Side-chain variants of a nanobody against an SCP2 sterol-binding domain protein

A glutamate near the end of the target chain offered a binder several kinds of contact at once: a charged tip, a backbone open to hydrogen bonding, and a short stretch of carbon to lean on. It belonged to an SCP2 sterol-binding domain-containing protein from Hyphomicrobiales, and the binder was a nanobody. All structures and outcomes described here were computed, with no measured affinity behind them.

Target sequence: MLEALPDIINHREGLVRRGQYVSLRFLVEIGEHAFLIDIDKGRVASVQKGPFVMPSWTFALRAASDSWARFFEAVPAPGYHDLFALLKSRHLKIEGNLHPFMANLRYFKEIFSAVREEVNT

Starting nanobody: EVQLVESGGGVVQPGGSLRLSCAASGFTIENKYMYWYRQAAGIERELIASIISDFLKNYVDSVKGRFTISRDNSENTMYLQMNSLRAEDTGLYYCATIKYVDSRRLRVWGQGTLVTVSS

Residues are numbered sequentially along each chain, without an antibody numbering scheme. In the starting model, the nanobody's CDR3 met that glutamate, E118, along with target residues D7, H11 and T121. CDR1 lay against the helices bearing the target's A4 and V119, while CDR2 reached its M1, the helix containing F72 and a patch of strand residues. Each step was made on the running best and compared with it.

Step 1, Y35→H in CDR1, came out level with the starting design in the prediction. The tyrosine had hydrogen-bonded to the backbone of target E118 and rested against V119. The smaller histidine bonded to target E73 instead, and nanobody R105 lost its bond to the backbone of target T121. The new contact may have roughly offset the losses. The mutation was not kept.

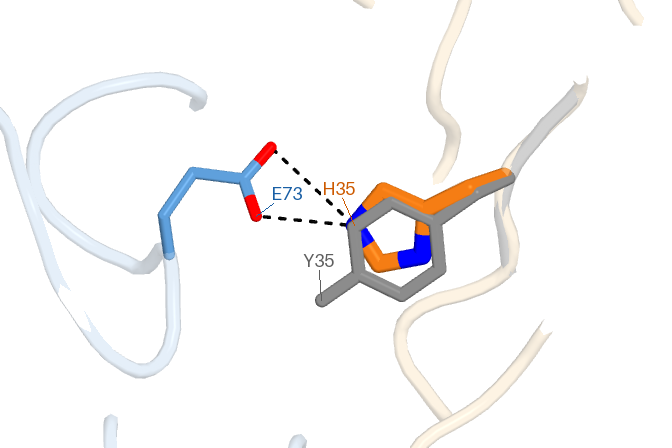
Y35→H near target E73, with the old binder laid onto the new pose; the old side chain is gray, the new one orange and target residues blue. These views use one predicted model apiece and draw its polar contacts as dashes; some don't hold up in repeat predictions, and the text doesn't count them.

Step 2, F55→W in CDR2, made no real difference to the prediction. Phenylalanine had covered the target's strand residues I30, H33 and F35. Tryptophan kept I30 and H33 but traded F35 for M1. Meanwhile, nanobody S53 lost touch with target M1, and nanobody N58 gained a hydrogen bond to target N120. The larger ring seemed only to redistribute contacts, and F55 stayed.

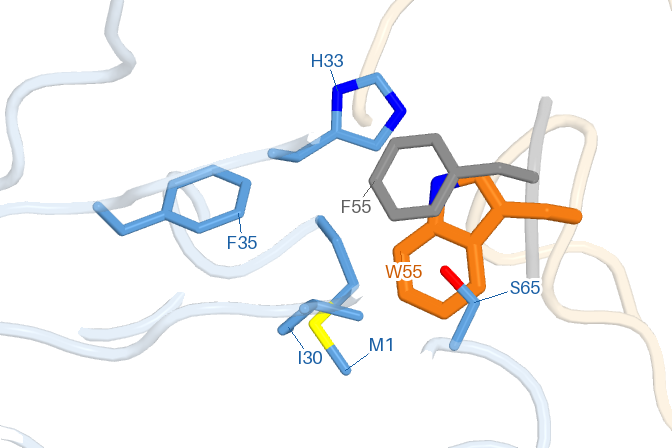
F55→W among target M1, I30, H33, F35 and S65.

Step 3, I52→M in CDR2, came out ahead in the prediction. Isoleucine had touched target M1 and V119, and methionine held both while also reaching F72. Its longer, unbranched chain probably fitted this hydrophobic cluster better. Nanobody R105 also settled against target E118, although nanobody S50 lost its hydrogen bond to the backbone of target V119. The variant became the running best.

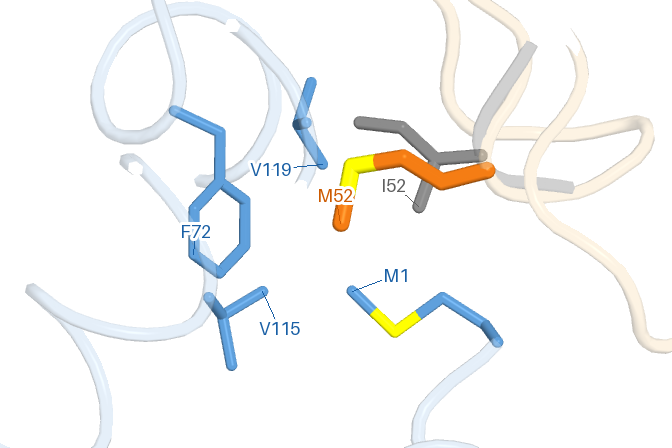
I52→M with target M1, F72, V115 and V119.

With N58→D in CDR2, step 4 fell far behind in the prediction. Asparagine had hydrogen-bonded to the backbone of target F72 and touched V119, whereas the variant could not be placed reliably on the target. Aspartate has almost the same shape, but it is negatively charged and cannot donate a hydrogen bond to a backbone carbonyl, which may explain the loss. N58 was retained.

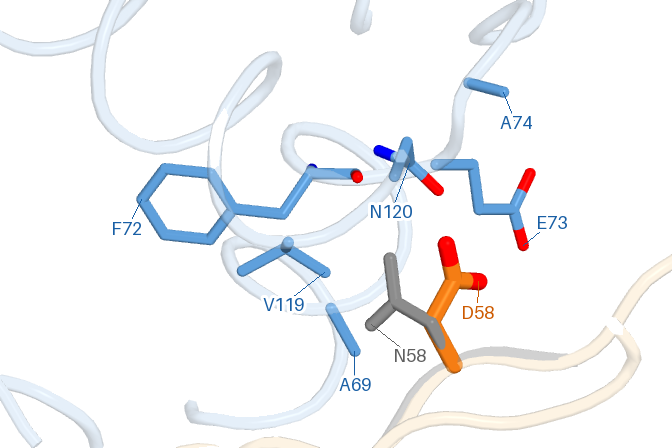
N58→D laid onto the earlier pose, near target A69, F72, E73 and V119.

Step 5 combined Y35→H + R104→E and moved ahead in the prediction. In place of the tyrosine's bond to the backbone of target E118, histidine bonded to the backbone of V119 and still lay against that residue. Position 104, in CDR3, had no lasting target contact with either side chain. Nanobody S50 regained its bond to target V119. At target E118, nanobody I98 and Y100 gained packing, while R105 gave up packing and a backbone bond.

Neither mutation could take the credit alone, since the histidine had been tried singly only before M52 was present and the contacts did not explain any effect of E104. Both were carried forward.

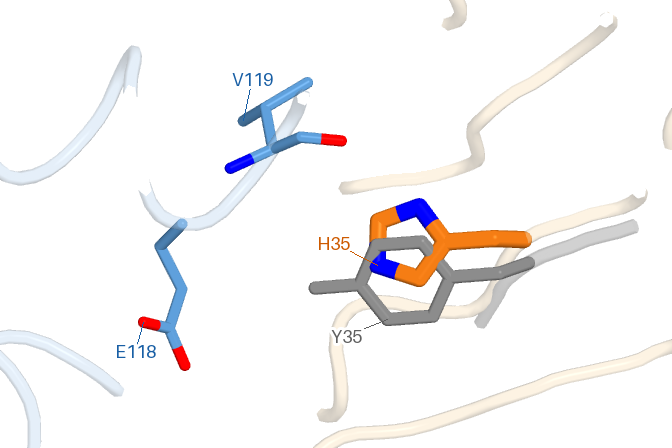
Y35→H beside target E118 and V119.

Step 6, S53→A + R107→I, landed far behind in the prediction. S53 in CDR2 had touched target M1, and R107 in CDR3 had lain against target T121 and bonded to its backbone. No dependable model of the new complex emerged. Isoleucine could not have supplied the arginine's hydrogen bond, but removing the serine hydroxyl might also have mattered. Both mutations were dropped.

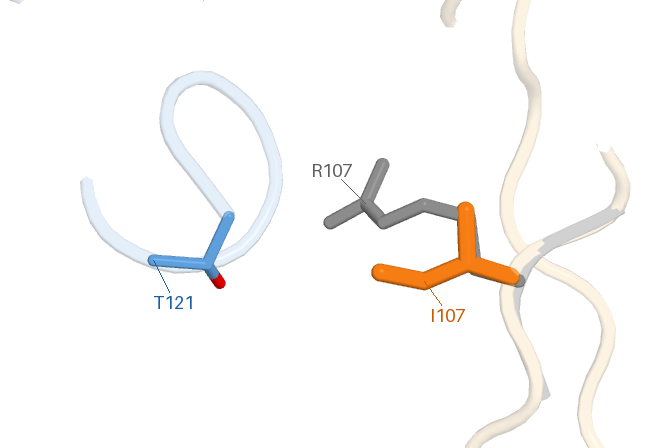
R107→I laid onto the earlier pose, beside target T121.

In step 7, N58→Y + R107→T, the prediction put the variant far behind. N58 had bonded to the backbone at target A69 and F72, but tyrosine leaned on target R70 instead. Threonine lost the arginine's hold on target T121. The whole nanobody shifted: its N31 and Y33 left target E3 and M1, its Y33 bonded to the backbone of target A69, and its K32 to that of target E118 and T121. These new bonds apparently did not compensate, and the pair was discarded.

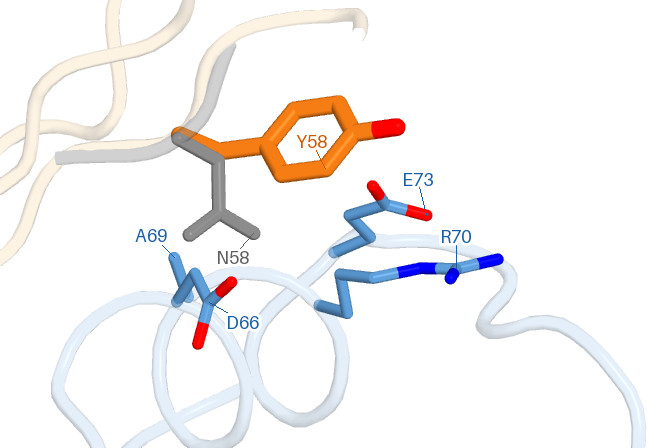
N58→Y near target D66, A69, R70 and E73, with the old binder laid onto the new pose.

Step 8 made N58→Y alone and also came out far behind, with no trustworthy predicted pose. The tyrosine was therefore damaging even with R107 intact. Together with the aspartate result, this suggested that the target backbone at A69 and F72 suited a compact, neutral hydrogen-bond donor. The asparagine stayed.

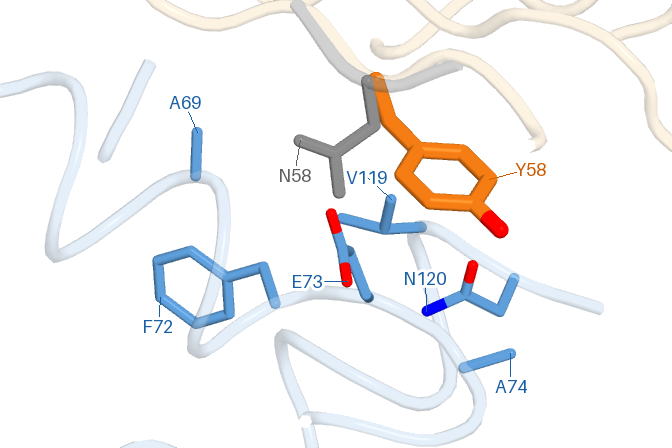
N58→Y laid onto the earlier pose, near target A69, F72, E73 and V119.

Step 9, L56→Y + Y100→K, trailed far behind in the prediction. L56 in CDR2 had nestled among target M1, S65, W68, A69 and F72. Y100 in CDR3 had lain across target D7, H11 and E118, hydrogen-bonding to the glutamate. The variant's placement was uncertain. Tyrosine may have crowded the leucine's niche, and lysine lacked the flat ring of Y100, but the two effects could not be separated. Neither mutation was kept.

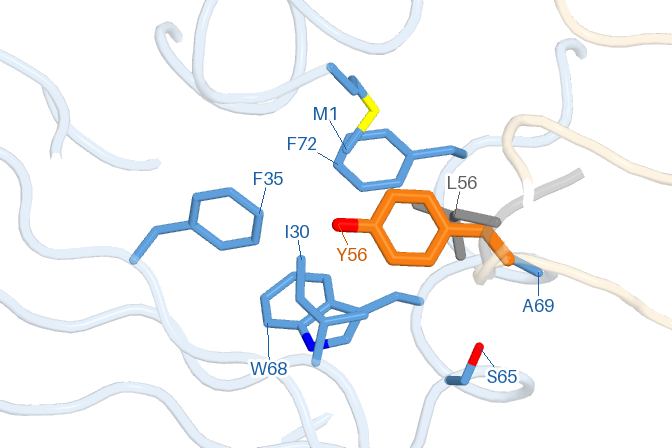
L56→Y among target M1, I30, F35, S65, W68, A69 and F72.

R105→I in CDR3, step 10, came out far behind in the prediction. Arginine had formed a salt bridge with target E118 and hydrogen bonds with T121, including its backbone. Isoleucine offered neither charge nor a side-chain donor, a likely reason that the variant found no convincing pose. It was set aside.

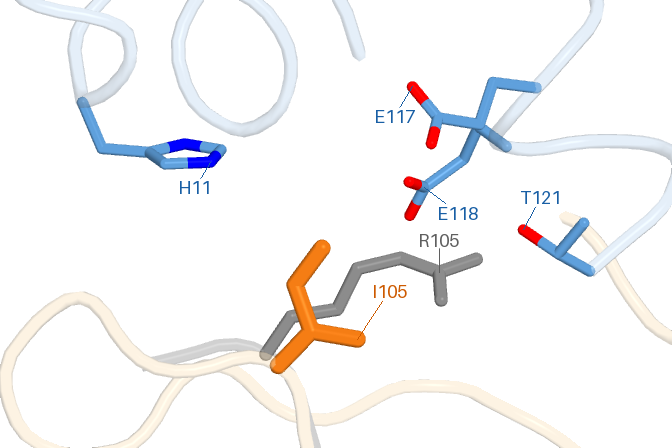
R105→I laid onto the earlier pose, near target H11, E117, E118 and T121.

Step 11, R105→T, likewise finished far behind and gave no reliable predicted complex. Threonine can form hydrogen bonds, but it is short and uncharged, and probably could not span target E118 and T121. Polarity alone appeared insufficient, and R105 remained.

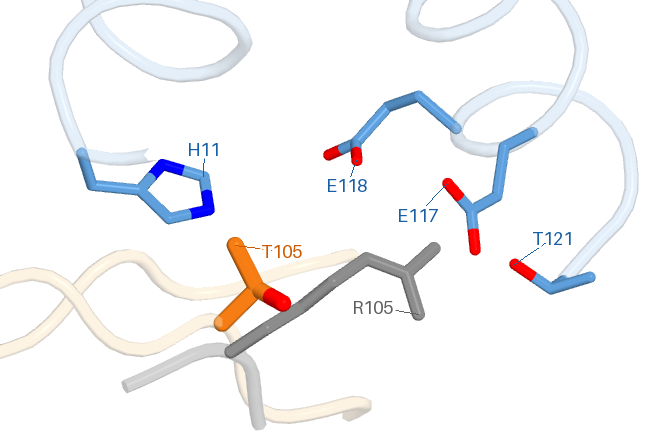
R105→T laid onto the earlier pose, near target H11, E117, E118 and T121.

Step 12 paired Y100→L + R107→F and came out behind in the prediction. Neither new side chain held steadily to the target, so Y100's contacts with target D7, H11 and E118 disappeared, as did R107's with target T121. The nanobody slid much as in step 7, with CDR1 leaving target M1 and E3 and forming backbone bonds at A69, E118 and T121. Both mutations removed hydrogen-bonding groups from CDR3, and either might have prompted the shift. The running best was unchanged.

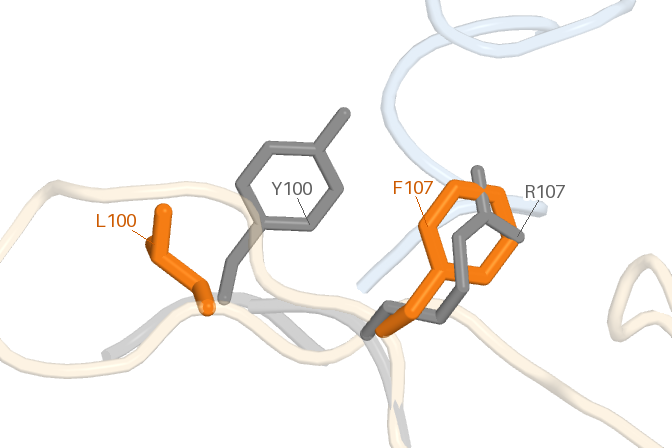
Y100→L + R107→F, with the old binder laid onto the new pose.

Step 13, M52→I, put the design far behind in the prediction. Isoleucine kept target M1 and V119 but no longer reached F72. Nanobody Y33 also lost contact with target V115, and nanobody I98 with target E118. This reversal of step 3 supported the inference that methionine's reach mattered, and M52 was kept.

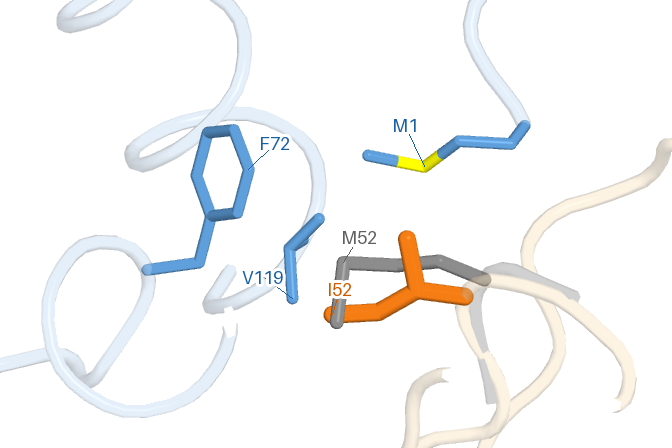
M52→I with target M1, F72 and V119.

For step 14, F55→L + K57→F in CDR2, the predicted result was far behind the running best. F55 had covered target I30, H33 and F35, whereas K57 had only grazed target A69. The variant had no well-defined pose. Leucine may have covered the strand patch too poorly, or a bulky ring at position 57 may have disturbed the loop. The pair was rejected.

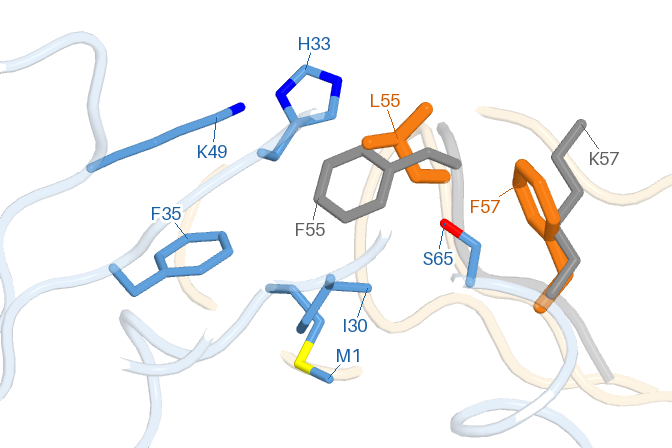
F55→L + K57→F near target M1, I30, H33, F35, K49 and S65.

Step 15, S50→L in CDR2, came out ahead in the prediction. Serine's hydrogen bond to the backbone of target V119 was lost, and leucine merely brushed V119 and N120. Nanobody R105 regained packing and a backbone bond at target E118. Nanobody L56 exchanged target M1 and S65 for I30, and nanobody H35 stopped packing against target V119. The leucine's own contacts did not explain the gain, which may have come from these adjustments around it. L50 joined the running best.

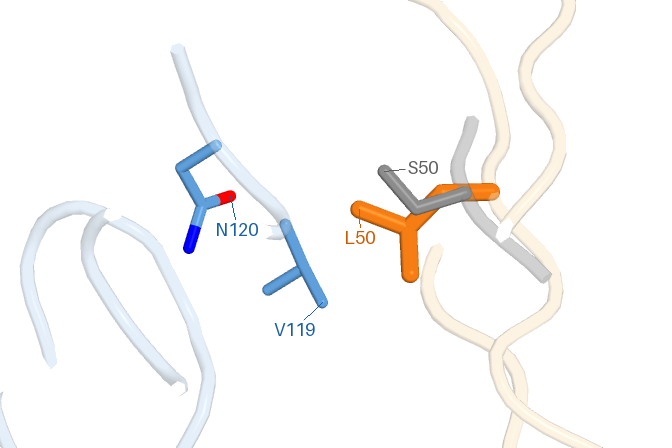
S50→L beside target V119 and N120.

Step 16, R105→E, dropped far behind in the prediction. The salt bridge to target E118 and the backbone bonds to E118 and T121 vanished, and the new glutamate touched target V75 instead. The nanobody shifted, with the same exchange of CDR1 contacts as in steps 7 and 12. Repulsion between the two glutamates was a plausible contributor, and the arginine was retained.

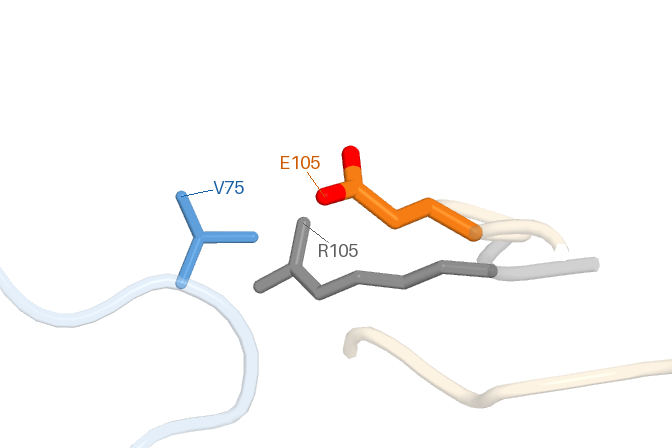
R105→E near target V75, with the old binder laid onto the new pose.

With S53→V, step 17 came out far behind in the prediction. Valine touched target M1 just as serine had. Nearby, nanobody F55 lost target F35 and nanobody N58 lost its packing against target A69, while nanobody L56 gained target W68. The branched side chain may have nudged CDR2, though such modest changes hardly accounted for so large a setback. S53 stayed.

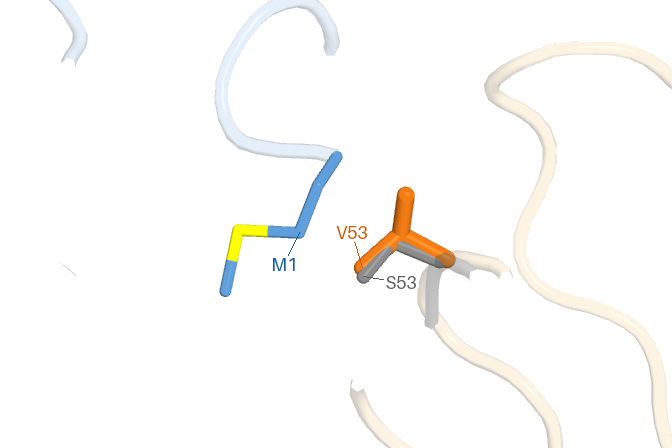
S53→V beside target M1.

Step 18, F55→W + R105→K, ended far behind in the prediction. Tryptophan kept the target's strand patch, added M1 and hydrogen-bonded to H33. Lysine preserved the packing at target E118 and the backbone bonds to E118 and T121, but lacked the salt bridge. Nanobody N58 gained target E73, while nanobody N31 lost target E3 and nanobody Y33 lost target I8 and E118. Because tryptophan had been neutral in step 2, suspicion fell on lysine, although it was not tested alone. Neither mutation was adopted.

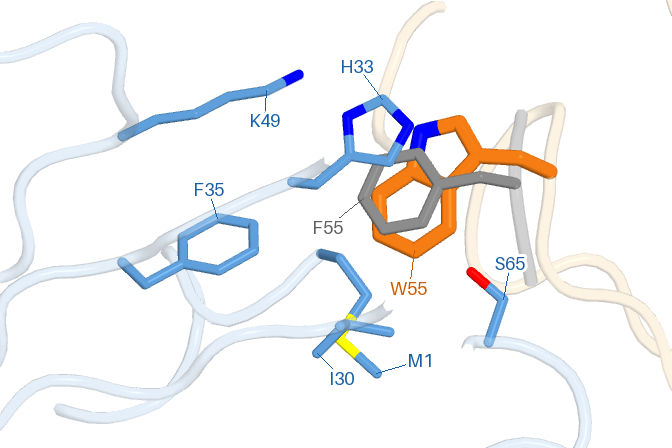
F55→W among target M1, I30, H33, F35, K49 and S65.

Step 19, Y100→L, came out far behind, and the prediction could not settle on a pose. Leucine lacked both the ring that had lain across target D7, H11 and E118 and a hydroxyl to bond with the glutamate, so hydrophobic bulk alone seemed inadequate. The contacts left unexplained why it cost more here than alongside R107→F in the earlier background of step 12. Y100 was kept.

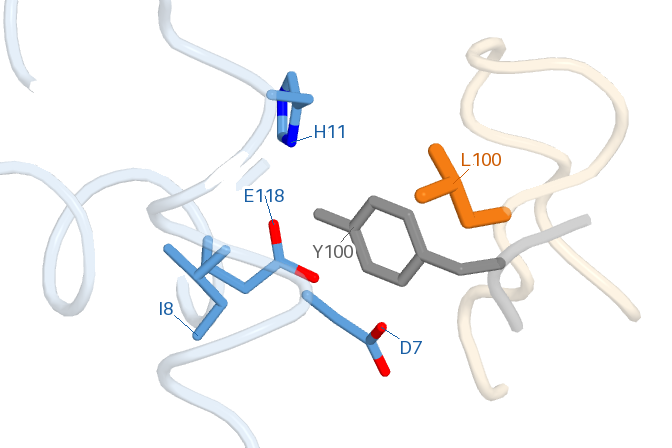
Y100→L laid onto the earlier pose, near target D7, I8, H11 and E118.

The best design overall was that of step 15, carrying Y35→H + S50→L + I52→M + R104→E. It came out far ahead of the starting nanobody in the prediction, and its interface was modelled with confidence.

Its sequence: EVQLVESGGGVVQPGGSLRLSCAASGFTIENKYMHWYRQAAGIERELIALIMSDFLKNYVDSVKGRFTISRDNSENTMYLQMNSLRAEDTGLYYCATIKYVDSERLRVWGQGTLVTVSS

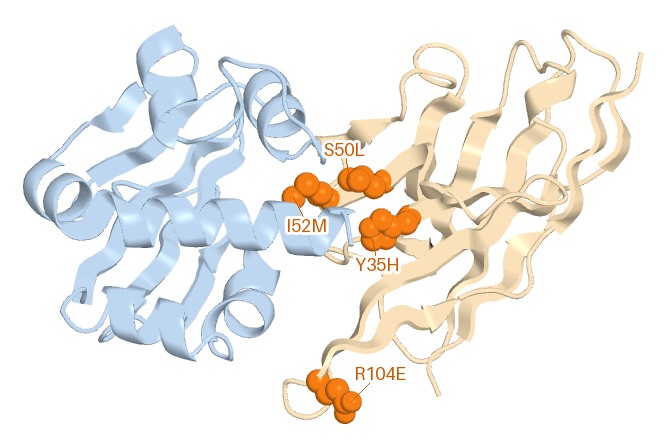
The whole final complex, with the target pale blue, the nanobody pale orange and the side chains that differ from the start as orange spheres.

Taken together, the predictions favored a binder that met the target's E118 and T121 with long polar side chains from CDR3. Arginine at 105 supplied both a salt bridge and backbone bonds, and tyrosine at 100 combined ring packing with a hydrogen bond. Arginine at 107 also bonded to target T121, although it was never changed alone. In CDR1, the unvaried Y33 bridged the two ends of the target chain, and H35, which entered together with E104, bonded to the backbone of target V119.

In CDR2, the predictions favored closely fitted, mostly hydrophobic side chains: methionine at 52 to reach target F72, an aromatic ring at 55 over the strand patch, and leucine at 50. Leucine at 56 also sat well, though its only replacement came in a pair. Among these, a small serine at 53 and a neutral asparagine donor at 58 were preferred. The changes to avoid, on the same computed evidence, were a short or acidic residue at 105, leucine at 100, aspartate or tyrosine at 58, and β-branched side chains at 52 or 53.